# Designing a nanobody against FlgN

The target is the FlgN protein from Pseudobutyrivibrio, possibly a single domain of it.

Target sequence: MASLMDELLLTMDGETEQYEKLISLNGEKKDSIIHKKLDVLEAITAQEQAIADSLLELEKRRVKLLGSIATVMGHDGEQISVSWMIDNLSNQPVEQQQLINARGRLKEAASNVQVLNNQVQALLRQALEMVDFDIQLIKSIKQAPQTSNYGRDANTTGSVLSRSGFDAKQ

Starting nanobody, numbered sequentially rather than by an antibody scheme: EVQLVESGGGVVQPGGSLRLSCVASRIISPTRPMAWYRQTPGNQRDWLATIIGPSLTTYADSVKGRFTVSRDNAKNTVYLQMNSLRPEDTALYYCRDIVYDYWGQGTLVTVSS

Structure prediction before any mutation:
Amino acid sequence: MASLMDELLLTMDGETEQYEKLISLNGEKKDSIIHKKLDVLEAITAQEQAIADSLLELEKRRVKLLGSIATVMGHDGEQISVSWMIDNLSNQPVEQQQLINARGRLKEAASNVQVLNNQVQALLRQALEMVDFDIQLIKSIKQAPQTSNYGRDANTTGSVLSRSGFDAKQ
Amino acid sequence: EVQLVESGGGVVQPGGSLRLSCVASRIISPTRPMAWYRQTPGNQRDWLATIIGPSLTTYADSVKGRFTVSRDNAKNTVYLQMNSLRPEDTALYYCRDIVYDYWGQGTLVTVSS
């Protein structure tokens, strides 16, 4: 029990650390989107993926540890939670308080990541909308001059466009 | 308390596809970290995929390239798209709210001819 508890606490603290790393990247990520620093954004996204991979291994370990603890506590085959453990450790107040504190830190860190992810998604949406607007405006300007050019091309006719058909397609 | 409800399981032939859904009973943040697991009789639950936020995803090697996790912010729903299904994918599939340790009841997927 004591070694499983220690491993659980270390795993939870590891998860908290990884979520905190995601939080620390948020300021630079926002800046890279606003200022269109695509190489910086790519590097940050790669770092986020590495952090997600680490969280994954820690999460798998936490689920496995909770299964082992369930077996030791006579609940074999049950998927218990940290909250369940806290409720069932009233006779072990030091261990109980350690889990309460670790759970609190983890919940806060993950909640902060959720808030920051919402902000980044909104910025990305705004940036894409502005790019799309700029593209449509450029197309509108080009269509007006292209209509004039098309009239000139028709005047100069016709061996280039109508008869030969270019193989190039774009 | 949040309840997670999985759906979309069923019987499919090898090579087929299914899309699982996981709906939360209360509105939660659409970027809440969520995961998919599966379980065969006599074994522990195996992790398959995780989504953090709108697009940060990670997959088990056994399903990478075949399964895709996604979410629909408007419907408070997380999805697991399963393609190229194999008989070894037969299992009870669970979604999980990672931070709060909520689990669904599971939805059964059977891959057999």

All structures and outcomes here are computed rather than measured, and real binding may differ.

## The CDR1 and CDR2 loops

Problem: What does T31I, in the binder's CDR1, do to the starting design?

Solution: It is predicted to diminish binding. Thr31 hydrogen-bonds to the backbone of target Gln114 and lies against Asn117. Isoleucine has no hydroxyl for that bond, but the variant cannot be placed reliably, so the cause is uncertain.

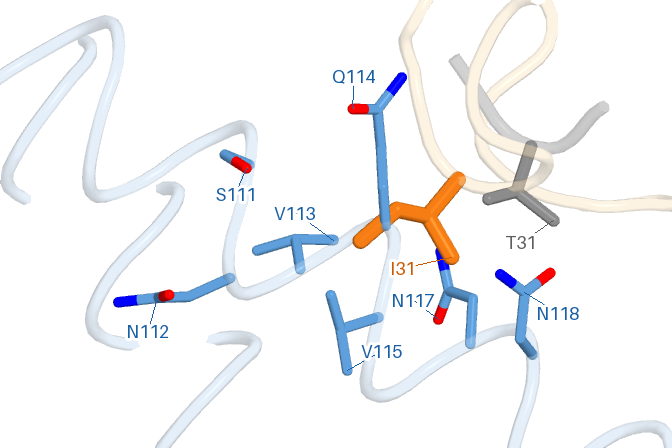
T31I on the earlier pose near target Gln114 and Asn117, with the old side chain gray, the new one orange and target residues blue. The close-ups each come from a single predicted structure, whose polar contacts are dashed; only those that persist from model to model count as bonds in the text.

Problem: How does P54D, in CDR2, fare?

Solution: The modelled interface deteriorates. Pro54 rests against target Asn117 and Gln121, whereas the aspartate variant has no dependable placement to explain the loss. The starting sequence remains the working design.

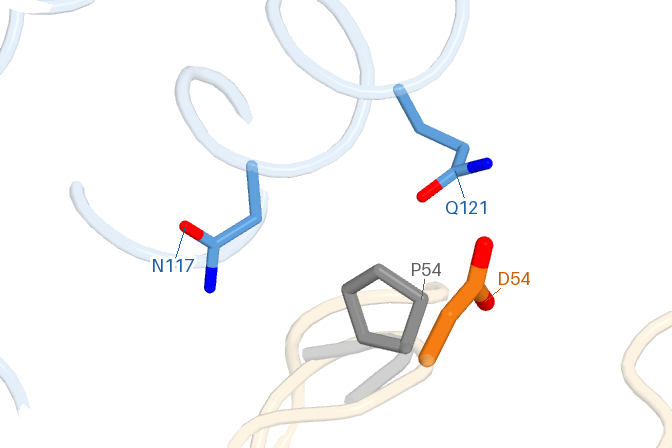
P54D on the earlier pose, beside target Asn117 and Gln121.

## CDR3 and the neighbouring loops

Problem: What follows from D101I, in CDR3?

Solution: A predicted loss, with no convincing complex. Asp101 forms a salt bridge with target Arg62, touches Ser81 and hydrogen-bonds to the Val82 backbone. Isoleucine can supply neither polar interaction.

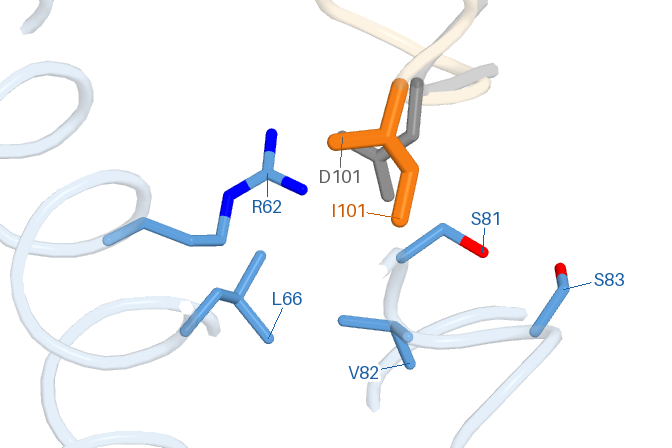
D101I on the earlier pose, near target Arg62, Ser81 and Val82.

Problem: And D101W?

Solution: This design is predicted to bind more weakly, and its placement is uncertain. Tryptophan offers a broad surface but no negative charge for target Arg62.

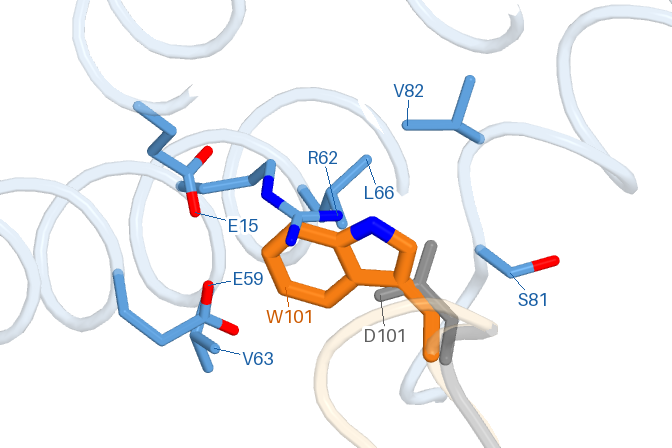
D101W on the earlier pose, near target Arg62, Leu66 and Val82.

Problem: What is the effect of I52E, in CDR2?

Solution: The modelled interface deteriorates, leaving no trustworthy arrangement. Ile52 only grazes target Ala52, Leu55, Val113 and Asn117, but burying a charge among these mostly nonpolar neighbours is probably costly.

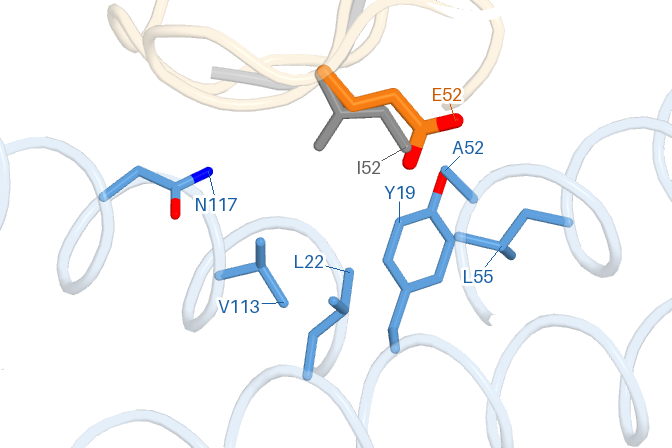
I52E on the earlier pose, among target Ala52, Leu55, Val113 and Asn117.

Problem: How does V99G, in CDR3, compare?

Solution: It is predicted to diminish binding, and no clear complex emerges. Val99 sits against target Lys107 and Ala110. Glycine removes that side chain and may also loosen the loop.

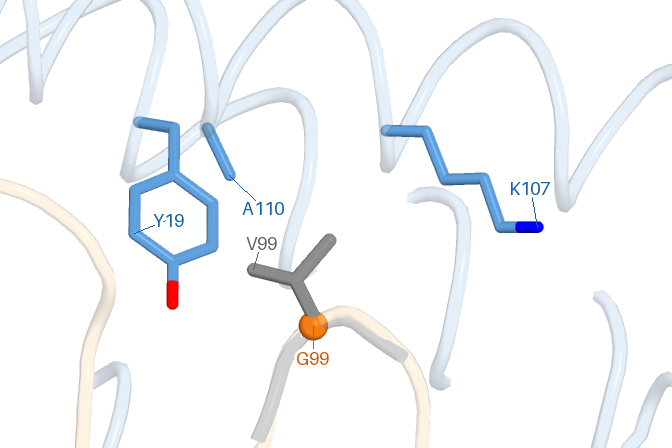
V99G on the earlier pose, beside target Lys107 and Ala110.

Problem: What about I98L, next door?

Solution: The result is a predicted loss. Ile98 leans on target Glu59, and its backbone hydrogen-bonds to Arg62. Leucine is just as large and nonpolar but branches differently, which may fit poorly, though its placement is too uncertain to tell.

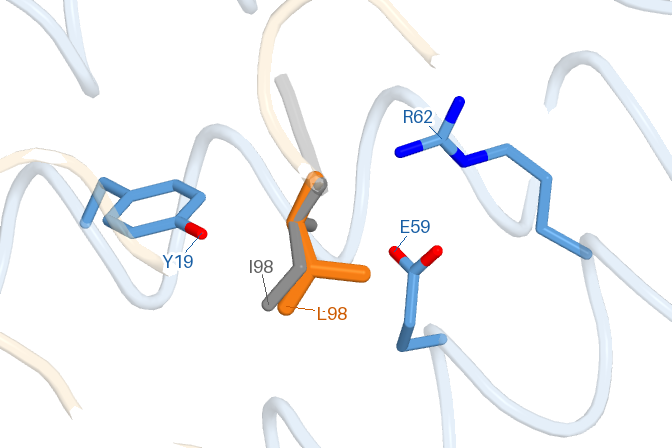
I98L on the earlier pose, near target Glu59 and Arg62.

Problem: What does T31S do in CDR1?

Solution: Predicted binding is about the same, so the change is not kept. Ser31 still touches target Gln114 but loses threonine's hydrogen bond and Asn117 contact, and binder Arg96 loses its salt bridge to target Glu59. These interactions therefore seem dispensable here.

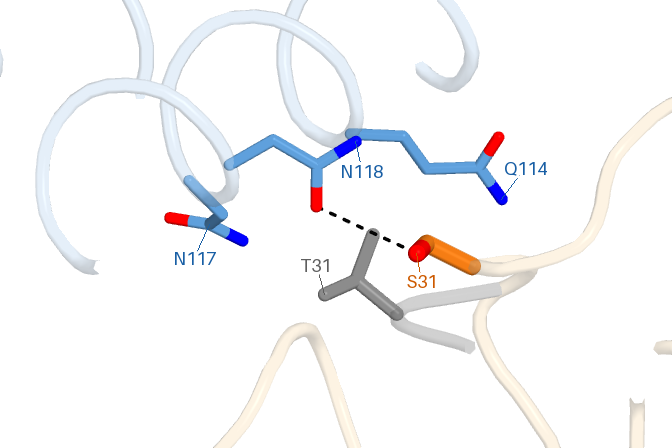
T31S beside target Gln114 and Asn117.

Problem: How does D101N fare in CDR3?

Solution: The modelled interface deteriorates, with no reliable placement. Asparagine keeps aspartate's approximate shape but lacks its charge. Together with the isoleucine and tryptophan results, this suggests that the salt bridge to target Arg62 matters.

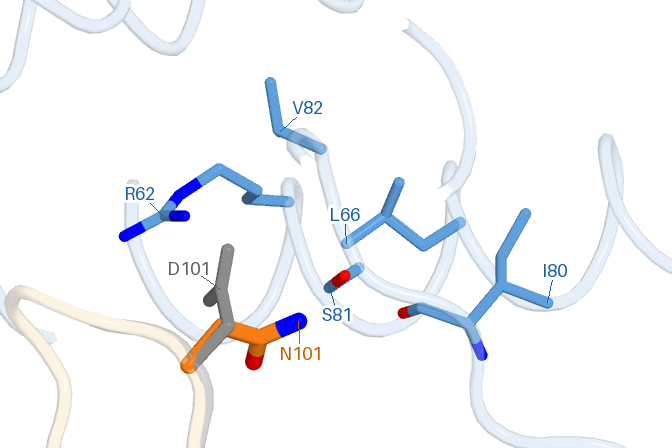
D101N on the earlier pose, near target Arg62, Ser81 and Val82.

Problem: What happens with I98S?

Solution: It is predicted to boost binding and joins the working design. Ser98 keeps the backbone bond to target Arg62 and hydrogen-bonds to Glu59, which isoleucine merely touched. Binder Arg96 also gains contact with target Val63. A small hydroxyl group apparently suits this charged patch better than isoleucine or leucine does.

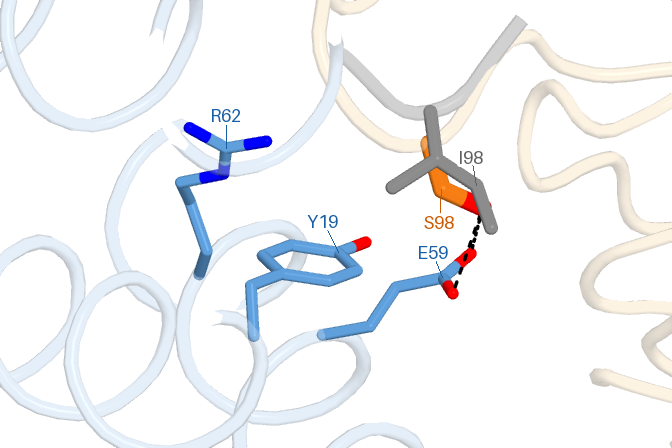
I98S beside target Glu59 and Arg62.

Problem: What does R96K, also in CDR3, do to this design?

Solution: The modelled interface is about as good, and arginine stays. Lys96 retains the salt bridge to target Glu59 and the potentially repulsive closeness to Arg62. It loses arginine's packing against Glu59 and Val63, and binder Asp101 loses its bond to target Val82, at little apparent cost.

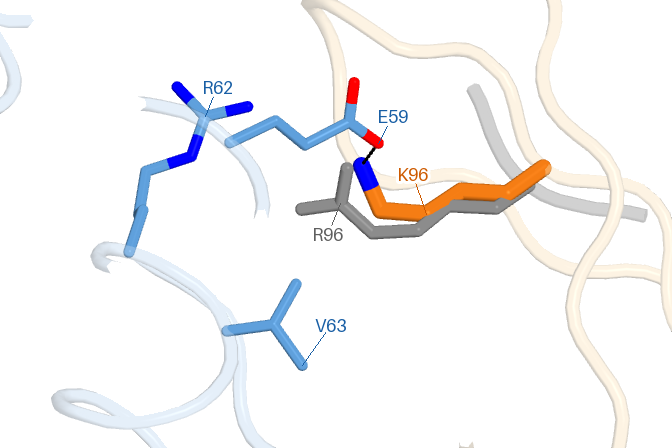
R96K near target Glu59, Arg62 and Val63.

## Back to CDR2 and CDR1

Problem: How does P54D fare with Ser98 in place?

Solution: This time it brings a predicted gain and is carried forward. Asp54 gives up proline's contacts with target Asn117 and Gln121 and only brushes Asn118, while binder Ser29 leaves target Gln114. These contacts do not explain the gain. Only Ser98 distinguishes this design from the earlier P54D variant, so the effect evidently depends on another loop.

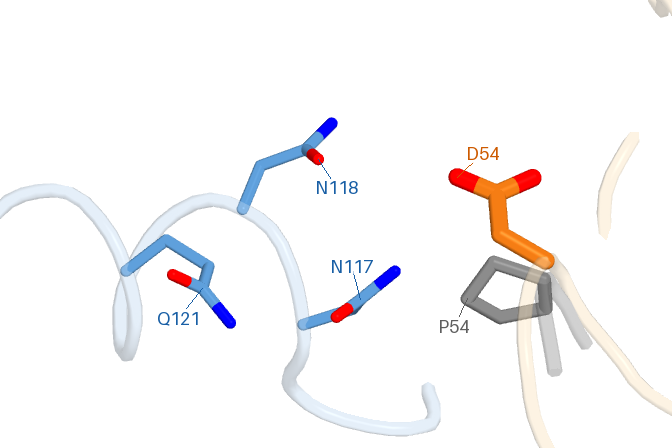
P54D near target Asn117, Asn118 and Gln121.

Problem: What does T31I do alongside Ser98 and Asp54?

Solution: The design is predicted to bind more weakly. Thr31 now hydrogen-bonds to the backbone of target Ala110 and touches Val113. Ile31 instead meets Ser111 and Gln114, and the binder's framework Tyr37 loses contact with target Glu59. Placing a bulkier, nonpolar side chain at this contact may shift the binder unfavorably.

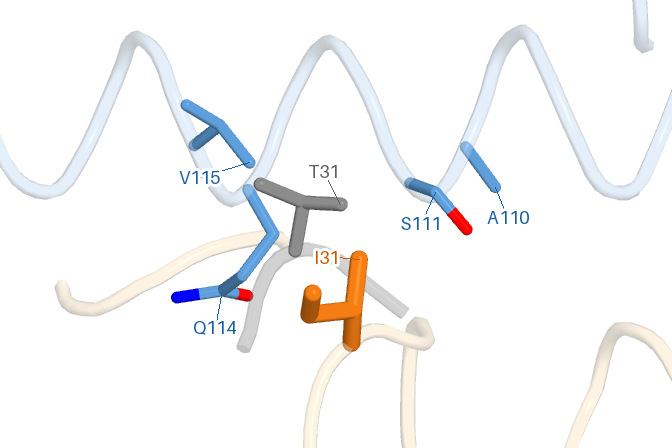
T31I near target Ala110, Ser111 and Gln114, with the old binder laid onto the new pose.

Problem: What is the effect of P33V, in CDR1?

Solution: The modelled interface improves, and the working design takes up Val33. Like proline, valine rests against target Tyr19. The additions lie elsewhere: binder Arg32 reaches target Gln114, and binder Ile52 settles against target Leu55. Valine may let these neighbours seat better while staying compact itself.

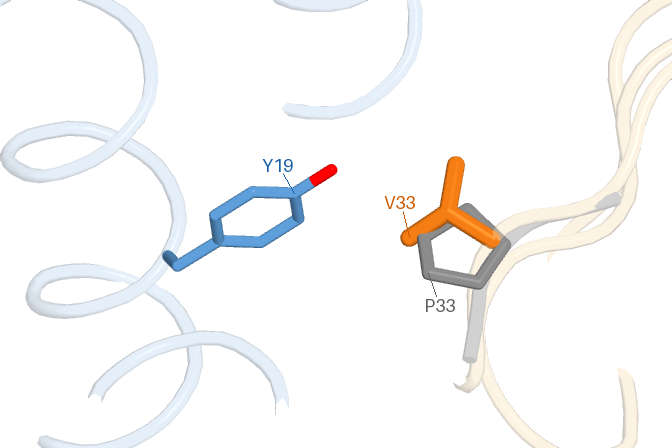
P33V beside target Tyr19.

Problem: How does T31I compare once Val33 is present?

Solution: Predicted binding is essentially unchanged, and threonine stays. Thr31 no longer has a consistent target contact, and Ile31 only skims target Gln114, which may be why the swap is tolerated. Binder Arg32 moves from Gln114 to target Ala110 and the like-charged Lys107. Binder Trp47 and Ile52 lose contact with target Lys60 and Leu55, respectively.

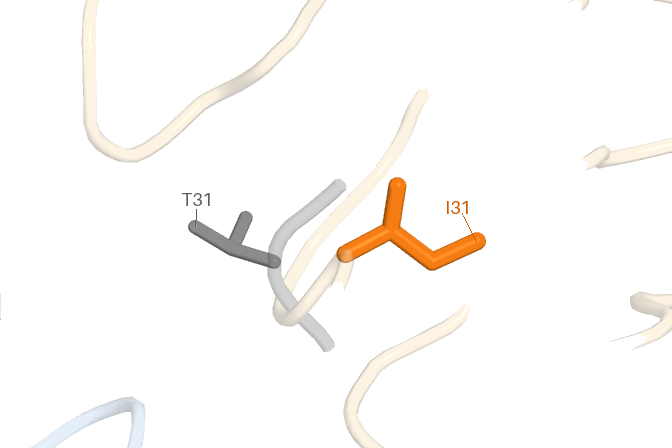
T31I, with no target residue close enough to be drawn.

Problem: What about R32Y, in the same loop?

Solution: The prediction is level with the working design, which keeps arginine. Tyr32 extends the contact with target Gln114 to Ala110 and Ser111. Binder Asp54 gains a hydrogen bond to target Gln114, and binder Ser55 bonds to target Asn117 and Gln121. However, binder Ile52 and Val99 lose their packing against target Leu55 and Ala110, perhaps offsetting those additions.

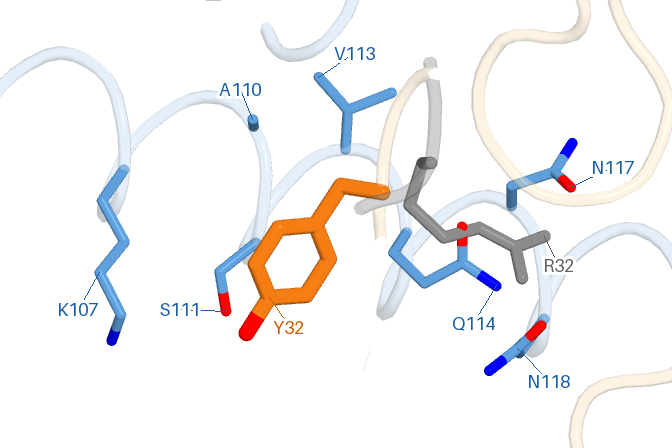
R32Y near target Ala110, Ser111 and Gln114.

Problem: What follows from V33L?

Solution: A large predicted loss, so valine stays. Leu33 keeps the contact with target Tyr19 and also reaches Leu55, but binder Arg32 comes away from target Gln114, and binder Val99 from target Ala110. The longer side chain probably props the surfaces apart where proline and valine fit.

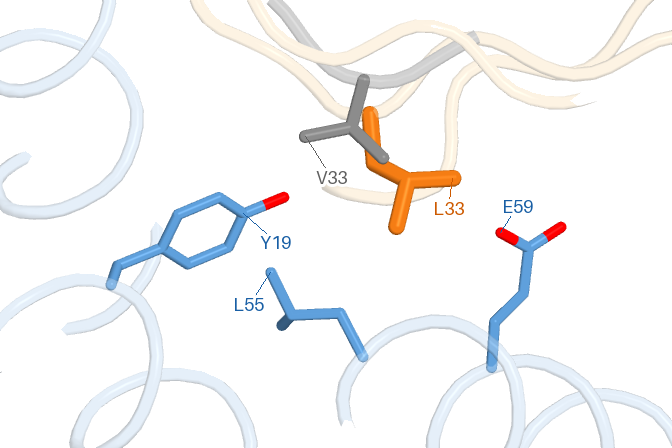
V33L near target Tyr19 and Leu55.

## What the target wants from a binder

The best design carries I98S, P54D and P33V, and is predicted to bind far more tightly than the start.

Final sequence: EVQLVESGGGVVQPGGSLRLSCVASRIISPTRVMAWYRQTPGNQRDWLATIIGDSLTTYADSVKGRFTVSRDNAKNTVYLQMNSLRPEDTALYYCRDSVYDYWGQGTLVTVSS

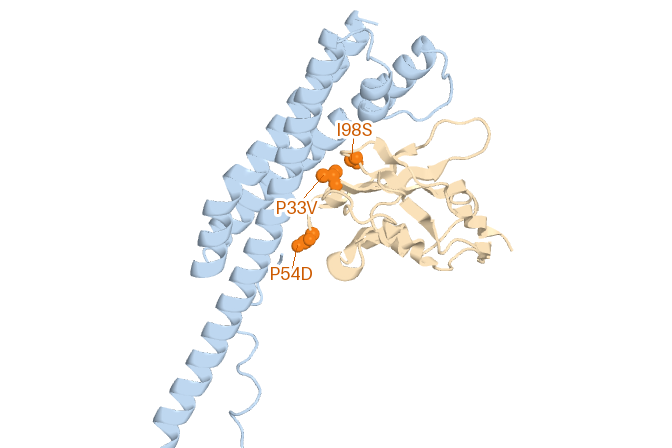
The whole final complex, with the target pale blue, the binder pale orange and the side chains that differ from the start as orange spheres.

In CDR3, the predictions favor polar partners for target Glu59 and Arg62: a small hydroxyl at binder position 98 and a negative charge at 101. Arginine and lysine serve about equally at 96. Binder Val99 adds packing against target Lys107 and Ala110.

In the other loops, they favor compact valine at 33 against target Tyr19, and nonpolar isoleucine at 52 against target Ala52 and Leu55. Aspartate at 54 hydrogen-bonds to target Gln121 in the final model, but is favored only with Ser98 present. Positions 31 and 32 allow some variation.

Untested binder residues complete the modelled interface. Leu56, Thr57 and Thr58 meet the target helix from Glu48 to Asp53, while framework Tyr37, Arg45, Trp47 and Trp103 engage target Glu59, Gln79, Leu56 and Val63.

The predictions argue against removing the charge at 101, adding one at 52, glycine at 99, leucine at 33 or 98, and isoleucine at 31 while that position is in firm contact with the target.